# Mutations in a nanobody directed at a ketosteroid isomerase-related protein

The nanobody covered a largely nonpolar surface of its target, a ketosteroid isomerase-related protein from Bacteroidota. This surface was formed by short helices, the loops and strands beside them, and the C-terminal tail. All structures here were computed, and every outcome is a prediction drawn from a model's assessment of the interface, with nothing measured in the laboratory.

Target sequence: MSTPSQLLQDYLRFVSEGKAQQAFELFAEDGAIELPYLNSIGAPHRWAGKETLQAFFKGFPASFPNFHFKDIVIHIETDTQAFGEYHAEATRNGQPYQQHYMGRLVAENGKIKLLREALDMSQVINTAPKAK

Starting nanobody: QVQLVESGGGLVQAGGSLRLSCAASGFTKPIFQMAWYRQAPGKEREWVAAIIVGIGYTRYADSVKGRFTISRDNAKNTVYLQMNSLKPEDTAVYYCNVATFGDALGLPEYWGQGTQVTVSA

Folding the sequences together gives this model.
């Protein structure tokens, strides 16, 4: 049964490799992704449940071309949780996108019950559509 | 059905003012950003101004900063462009642009038909 840190590492790897279905399959049937600070700009910030998560991962590569995680460090692991810091690079709206995450993963029965990530909101705002 | 309807264009003398409006309707997803672009004859379309709806953050192209003001009606999906101290170089078709929150954090964009602004010397 995968540990919380193994689930986080597998998630980050599958997303980076563009393996949307394999990333989706790491989640429990009632699992969720949350990006709470997107709420500050009125954006969607929670994707929960099988159908919503599958659609999210299927669409993600088109929204963030060449997205990959790097500089991954897992700082804390318990029997049920992992906490790490990691960076990402992508292209977003035709612009370079660099992101810094803190992620908390809650595992249940060898699946992701919750992945909650804090991110740098300035990077979201700075890659909003503009010129060209 | 999504619609962006620009209004307020016209002919004005240099040094004058115009106020453009763009009414956005039919959107089922929250709007992230509303923006104005313009295209002069024989030139590429260029970004003019934008407002990020959720936080009211505004940005301007250097060529219009201090002369143009983008604003939004809090109760409506309507964006305005107040254009002051107009110059002949501002002559263009002005286009409304909306970016929404799409699936998987995509930002799909939508365009209006444009409104002509002509600034005579």
């Amino acid at each position: 049964m995968s540990t919380p840190s193994q689930l986080l590492q597998d998630y980050l790897r599958f997303v980076s490799e563009g393996k949307a279905q394999q990333a989706f399959e790491l989640f429990a049937e009632d699992g969720a992704i949350e990006l709470p600070y997107l709420n500050s700009i009125g954006a969607p910030h929670r994707w929960a449940g099988k159908e919503t998560l599958q659609a999210f991962f299927k669409g993600f590569p088109a929204s963030f071309p060449n997205f990959h995680f790097k500089d991954i460090v897992i700082h804390i692991e318990t029997d049920t949780q992992a906490f790490g810091e990691y960076h990402a690079e992508a292209t977003r709206n035709g612009q370079p996108y660099q992101q810094h995450y803190m992620g908390r993963l809650v595992a249940e029965n060898g699946k992701i019950k919750l992945l909650r990530e804090a991110l740098d909101m300035s990077q979201v705002i700075n890659t909003a559509p503009k010129a060209k | 059905q999504v619609q962006l309807v620009e209004s307020g264009g016209g002919l004005v003398q240099a040094g004058g003012s115009l106020r453009l409006s763009c009414a956005a309707s039919g959107f089922t997803k929250p709007i992230f950003q509303m923006a104005w672009y313009r295209q002069a004859p024989g030139k590429e379309r260029e970004w003019v101004a934008a407002i990020i709806v959720g936080i009211g953050y505004t940005r301007y192209a250097d060529s219009v900063k201090g002369r143009f003001t983008i604003s939004r009606d809090n109760a409506k999906n309507t964006v305005y462009l107040q254009m002051n101290s107009l110059k002949p170089e501002d002559t263009a078709v002005y286009y409304c642009n909306v970016a929404t929150f799409g699936d998987a954090l995509g930002l799909p964009e939508y365009w209006g038909q444009g409104t002509q602004v002509t600034v005579s010397a």

Residues are numbered sequentially along each chain, without an antibody numbering scheme. In the starting complex, the nanobody's CDR3 reached from target I41–P44 across to target F56–F64, while CDR1, CDR2 and the framework met target I41 and the stretch from I125 to A131. Each mutant was made from, and compared with, the incumbent, meaning the best design up to that point. All mutations were in the nanobody.

## L105Y

Binder L105, in CDR3, sat among the hydrophobic target residues L38, W47, F56 and F64. With tyrosine in its place, the nanobody was predicted to bind far worse. The model could not position the mutant reliably, so no new contacts could be assigned. A rigid ring tipped with a hydroxyl probably fitted this nonpolar pocket less well than a branched aliphatic chain. The starting design remained the incumbent.

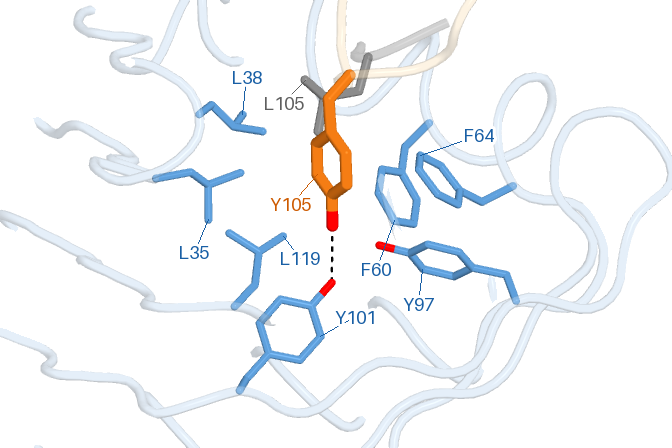
Close-up of L105Y with target L35, L38, F60, F64, Y97, Y101 and L119, showing the old side chain in gray, the new one in orange and target residues in blue. Only one of the repeated predictions is pictured each time, with dashes for its possible hydrogen bonds; the text follows the consensus of the predictions, so the two can differ.

## E109Q

Binder E109, in CDR3, lay against target P129. Exchanging its carboxylate for an amide left predicted affinity essentially unchanged. Q109 kept the proline contact, and binder L105 gained a backbone hydrogen bond to target R92. Contact with a proline ring needs no charge, which may explain the tolerance. The mutation was not carried forward.

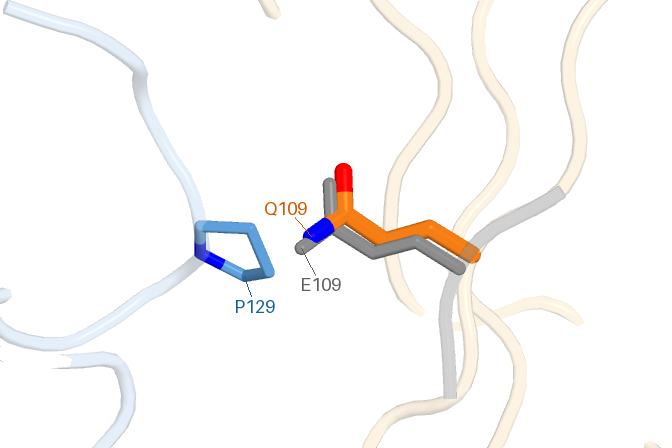
Close-up of E109Q with target P129.

## F101L

The ring of binder F101, in CDR3, rested on target I41, G42, A43 and P44. Leucine at this position came out far behind in the prediction, and no trustworthy bound arrangement was found. Leucine is also hydrophobic but lacks a broad, flat face, which this run of target residues may have required. The incumbent kept F101.

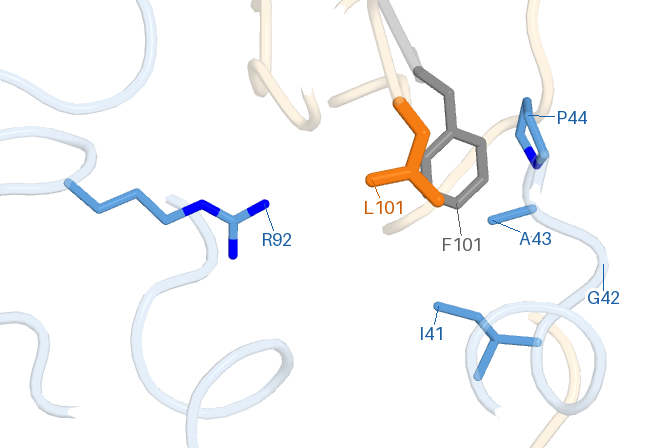
Close-up of F101L with target I41, G42, A43, P44 and R92.

## F32V and L105W

This mutant shrank binder F32, a CDR1 residue touching target I41, A128 and P129, and enlarged binder L105 in the pocket of target L38, W47, F56 and F64. It was much less likely to bind, by the model, and its placement was too uncertain to interpret. Valine may have left a gap, and tryptophan may have overfilled the pocket, but the two effects could not be separated. Neither mutation was kept.

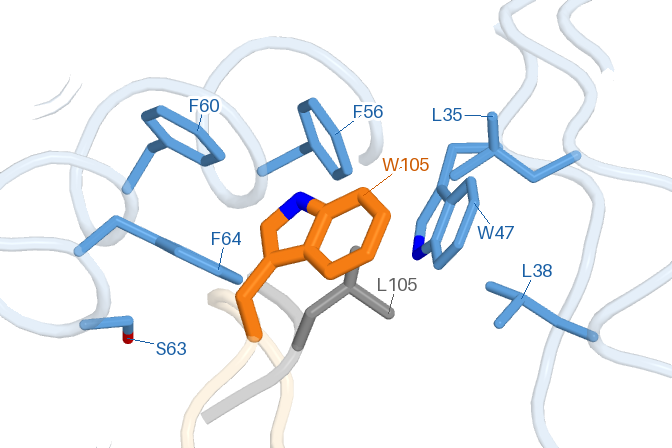
Close-up of L105W with target L35, L38, W47, F56, F60, S63 and F64.

## G54A and G106S

Two binder glycines were replaced together: G54 in CDR2, which only grazed target S40 and I41, and G106 in CDR3, whose backbone hydrogen-bonded to target S63. Predicted affinity increased, and the double mutant became the incumbent.

The new methyl group of A54 met target I41, and S106 preserved the backbone bond, although binder A104 lost contact with target F60. Added nonpolar contact may have helped, as may the reduced loop flexibility that often follows glycine replacement. Neither mutation was tested alone, so the gain belonged to the pair.

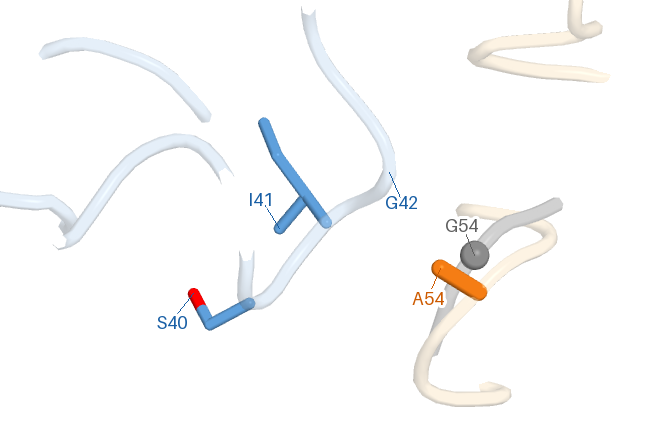
Close-up of G54A with target S40, I41 and G42.

## L105G

In the new incumbent, binder L105 was in contact with target W47, F56 and F64. Removing its side chain was predicted to be harmful. G105 merely brushed target S63, F64 and R92, and presumably left the pocket unfilled. Together with the tyrosine result, this suggested that the site needed nonpolar bulk of a particular size and shape. Leucine was retained.

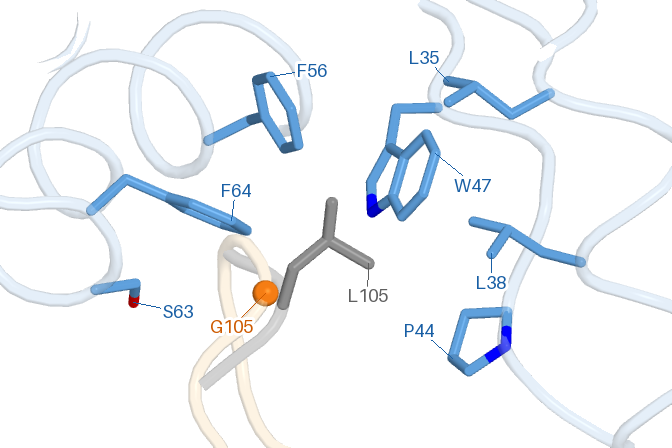
Close-up of L105G with target L35, L38, P44, W47, F56, S63 and F64.

## A99F and L105Y

Aromatic rings were introduced at two CDR3 positions, binder A99 beside target P129 and binder L105 against target W47, F56 and F64. Predicted affinity decreased sharply.

F99 spread over target P129, K130 and A131, while Y105 touched target F56, F60, S63 and F64 but not W47. Elsewhere, binder I55 reached target I125, and binder E109 and W111 reached target A131. Binder W47 and R59 no longer engaged target K130, and binder A104 left target F56. The new contacts thus seemed to reflect a shifted interface with no better fit. Because L105Y had already been very harmful alone in the prediction, the effect of A99F stayed unresolved. Both were discarded.

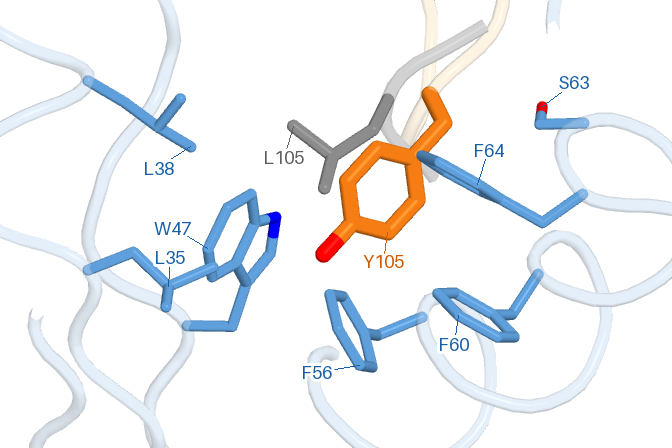
Close-up of L105Y with target L35, L38, W47, F56, F60, S63 and F64.

## E109Q with A54 and S106 present

Binder E109, still beside target P129, was again changed to glutamine, this time in the incumbent carrying G54A and G106S. The change was predicted to be harmless, with no clear benefit. Q109 touched P129 as before, supporting the inference that the charge mattered little. The incumbent was unchanged.

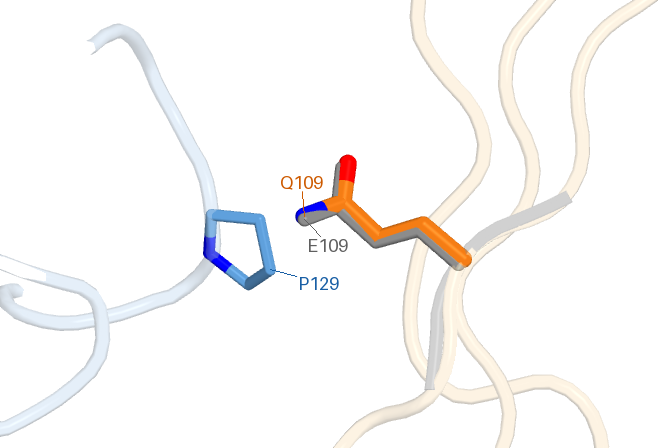
Close-up of E109Q with target P129.

## S106H

Binder S106, which hydrogen-bonded to target S63 through its backbone, was replaced by histidine. The mutant was predicted to bind worse. The backbone bond survived, but neighboring binder L105 lost contact with target F56. The larger side chain may have disturbed how the loop sat at the pocket while contributing no contact of its own. Serine stayed.

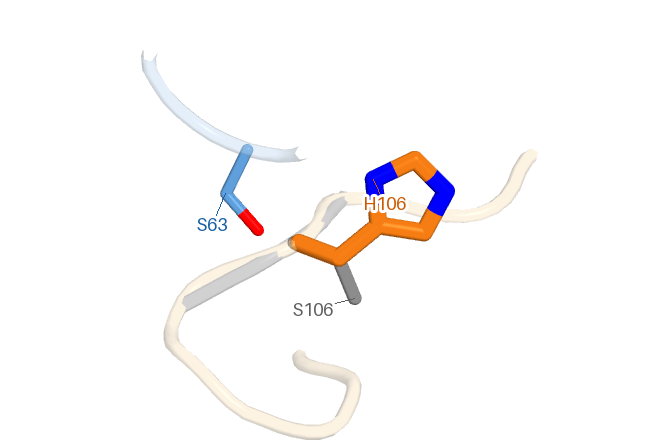
Close-up of S106H with target S63.

## F32Y

Binder F32 lay against target I41 and A128 in the incumbent. Adding a hydroxyl to its ring produced a mutant that came out behind in the prediction. Y32 touched the same residues, so the contacts did not explain the loss. A cost for placing a polar group in nonpolar surroundings was one possibility. The mutation was dropped.

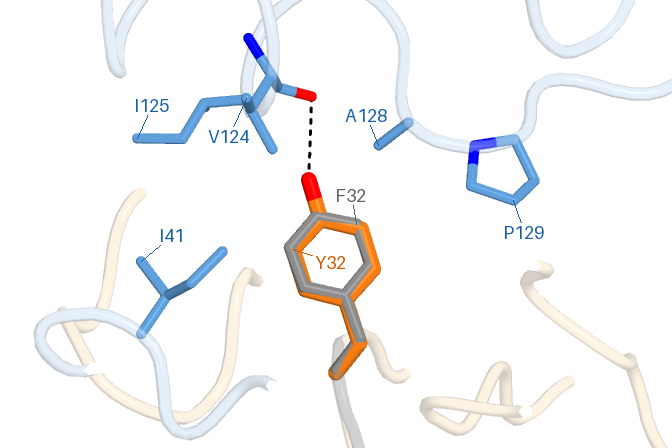
Close-up of F32Y with target I41, V124, I125, A128 and P129.

## R59S and S106N

Binder R59, in CDR2, held a positive charge close to that of target K130, and binder S106 made its backbone bond to target S63. With serine at 59 and asparagine at 106, the design was far less likely to bind, by the model.

S59 had only marginal contact with K130, and N106 no longer made the bond to S63. Binder D103 gained a backbone hydrogen bond to target W47 and binder L105 met target L35, suggesting that CDR3 had moved. That displacement may have outweighed any relief of charge repulsion, although neither mutation was isolated. The incumbent stood.

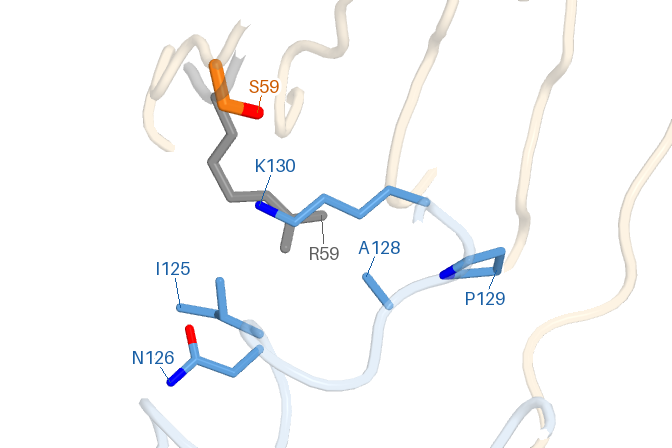
Close-up of R59S with target I125, N126, A128, P129 and K130.

## D103N

Binder D103, in CDR3, made only glancing contact with target S63 in the incumbent. Predicted affinity was about the same with asparagine. N103 skimmed target A55, G59 and S63, consistent with a peripheral side chain whose charge contributed little. The mutation was not adopted.

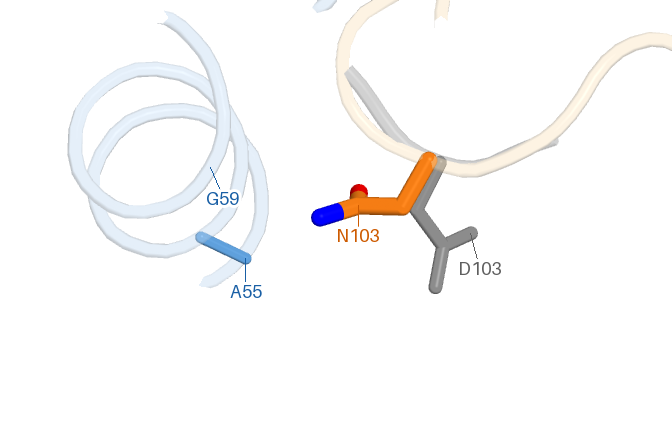
Close-up of D103N with target A55 and G59.

## F101W

Binder F101, lying across target I41, G42, A43 and P44, was enlarged to tryptophan. This mutant came out ahead in the prediction and became the incumbent, with A54 and S106 retained.

W101 rested on target I41, A43 and P44. Binder F32 lost contact with target I41, and binder L105 with target F56, so the contacts alone did not account for the gain. The predicted order of tryptophan, phenylalanine and then leucine nevertheless suggested that a broad aromatic face suited this patch.

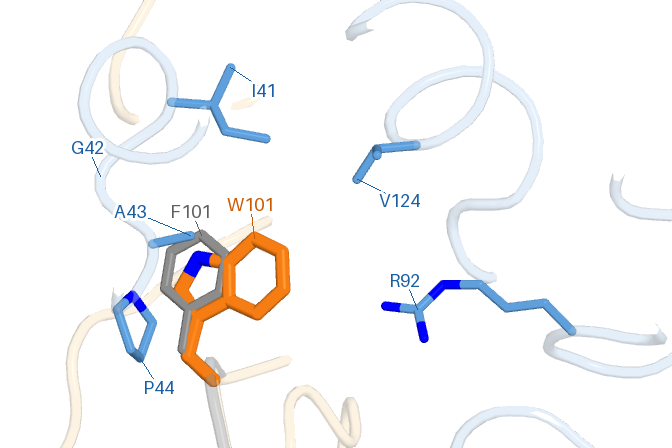
Close-up of F101W with target I41, G42, A43, P44, R92 and V124.

## L105S

Binder L105 now touched target L38, W47 and F64, and its backbone hydrogen-bonded to target R92. Serine here was predicted to be very harmful. S105 kept the backbone bond and the F64 contact but did not reach target L38 or W47. A short polar side chain was probably a poor occupant of this hydrophobic pocket, and L105 was again retained.

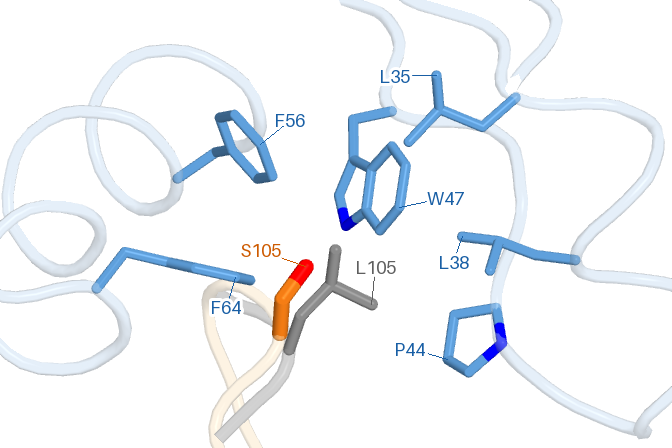
Close-up of L105S with target L35, L38, P44, W47, F56 and F64.

## Y57F

Binder Y57, in CDR2, leaned on target I125. Without its hydroxyl, the nanobody was predicted to bind about as well as the incumbent. F57 maintained the contact, implying that the ring supplied the useful interaction. Tyrosine was left in place.

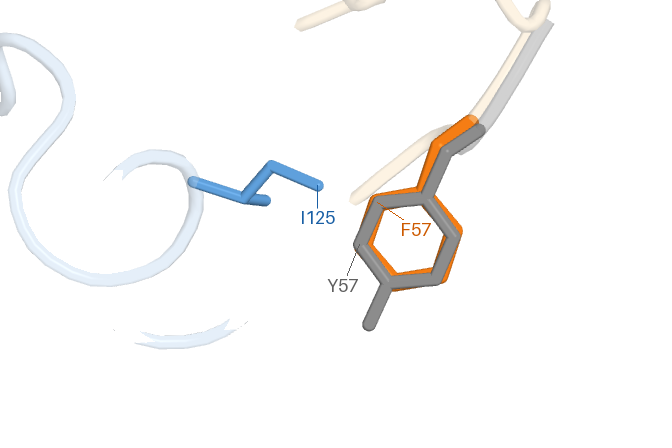
Close-up of Y57F with target I125.

## L107N

Binder L107, in CDR3, contacted target P129 and was changed to asparagine. The mutation was predicted to be helpful and was carried forward. N107 kept the proline contact and formed hydrogen bonds to target R92 and N93, while the backbone bonds from binder L105 to target R92 and from binder S106 to target S63 disappeared. An amide can both donate and accept hydrogen bonds, which probably suited this polar edge of the site better than leucine did.

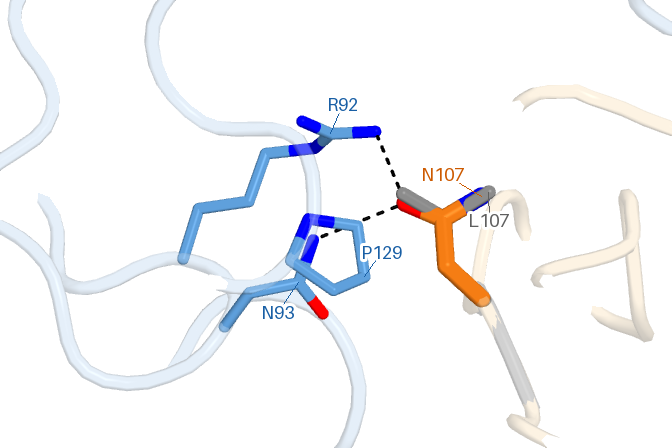
Close-up of L107N with target R92, N93 and P129.

## The resulting design

The best design overall carried G54A, F101W, G106S and L107N. It was predicted to bind far better than the starting nanobody, and its interface was modelled with confidence.

Final nanobody: QVQLVESGGGLVQAGGSLRLSCAASGFTKPIFQMAWYRQAPGKEREWVAAIIVAIGYTRYADSVKGRFTISRDNAKNTVYLQMNSLKPEDTAVYYCNVATWGDALSNPEYWGQGTQVTVSA

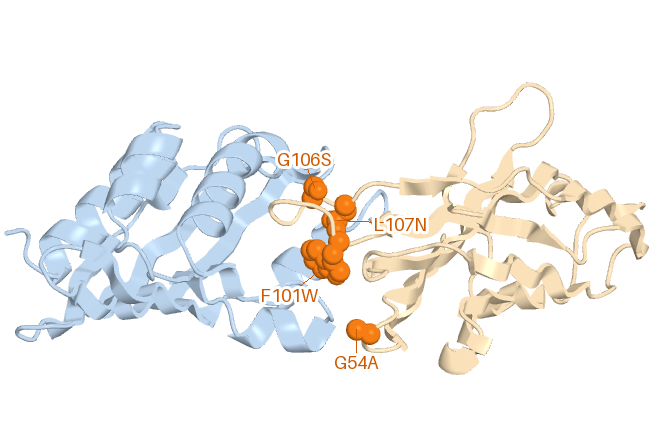
The whole final complex, with the target in pale blue, the binder in pale orange and the side chains that differ from the start as orange spheres.

## What the predictions favor at this surface

The predictions favored an interface carried by CDR3. This meant leucine at binder position 105 for the pocket of target L38, W47 and F64, a large aromatic at 101 over target I41–P44, and a hydrogen-bonding amide at 107 beside target R92 and N93. Alanine at 54 and serine at 106 were favored as a pair, and phenylalanine was preferred to tyrosine at 32. Either ring served at 57 against target I125, and the negative charges at 103 and 109 appeared dispensable. Binder Q33, Y37, W47, I52, I55 and A104 also made contacts but were not varied.

The model argued against aromatic, polar or absent side chains at 105, against leucine at 101, and against bulkier residues such as histidine at 106. Overall, it favored closely fitted nonpolar side chains on the target's hydrophobic patches and a polar partner at their edge.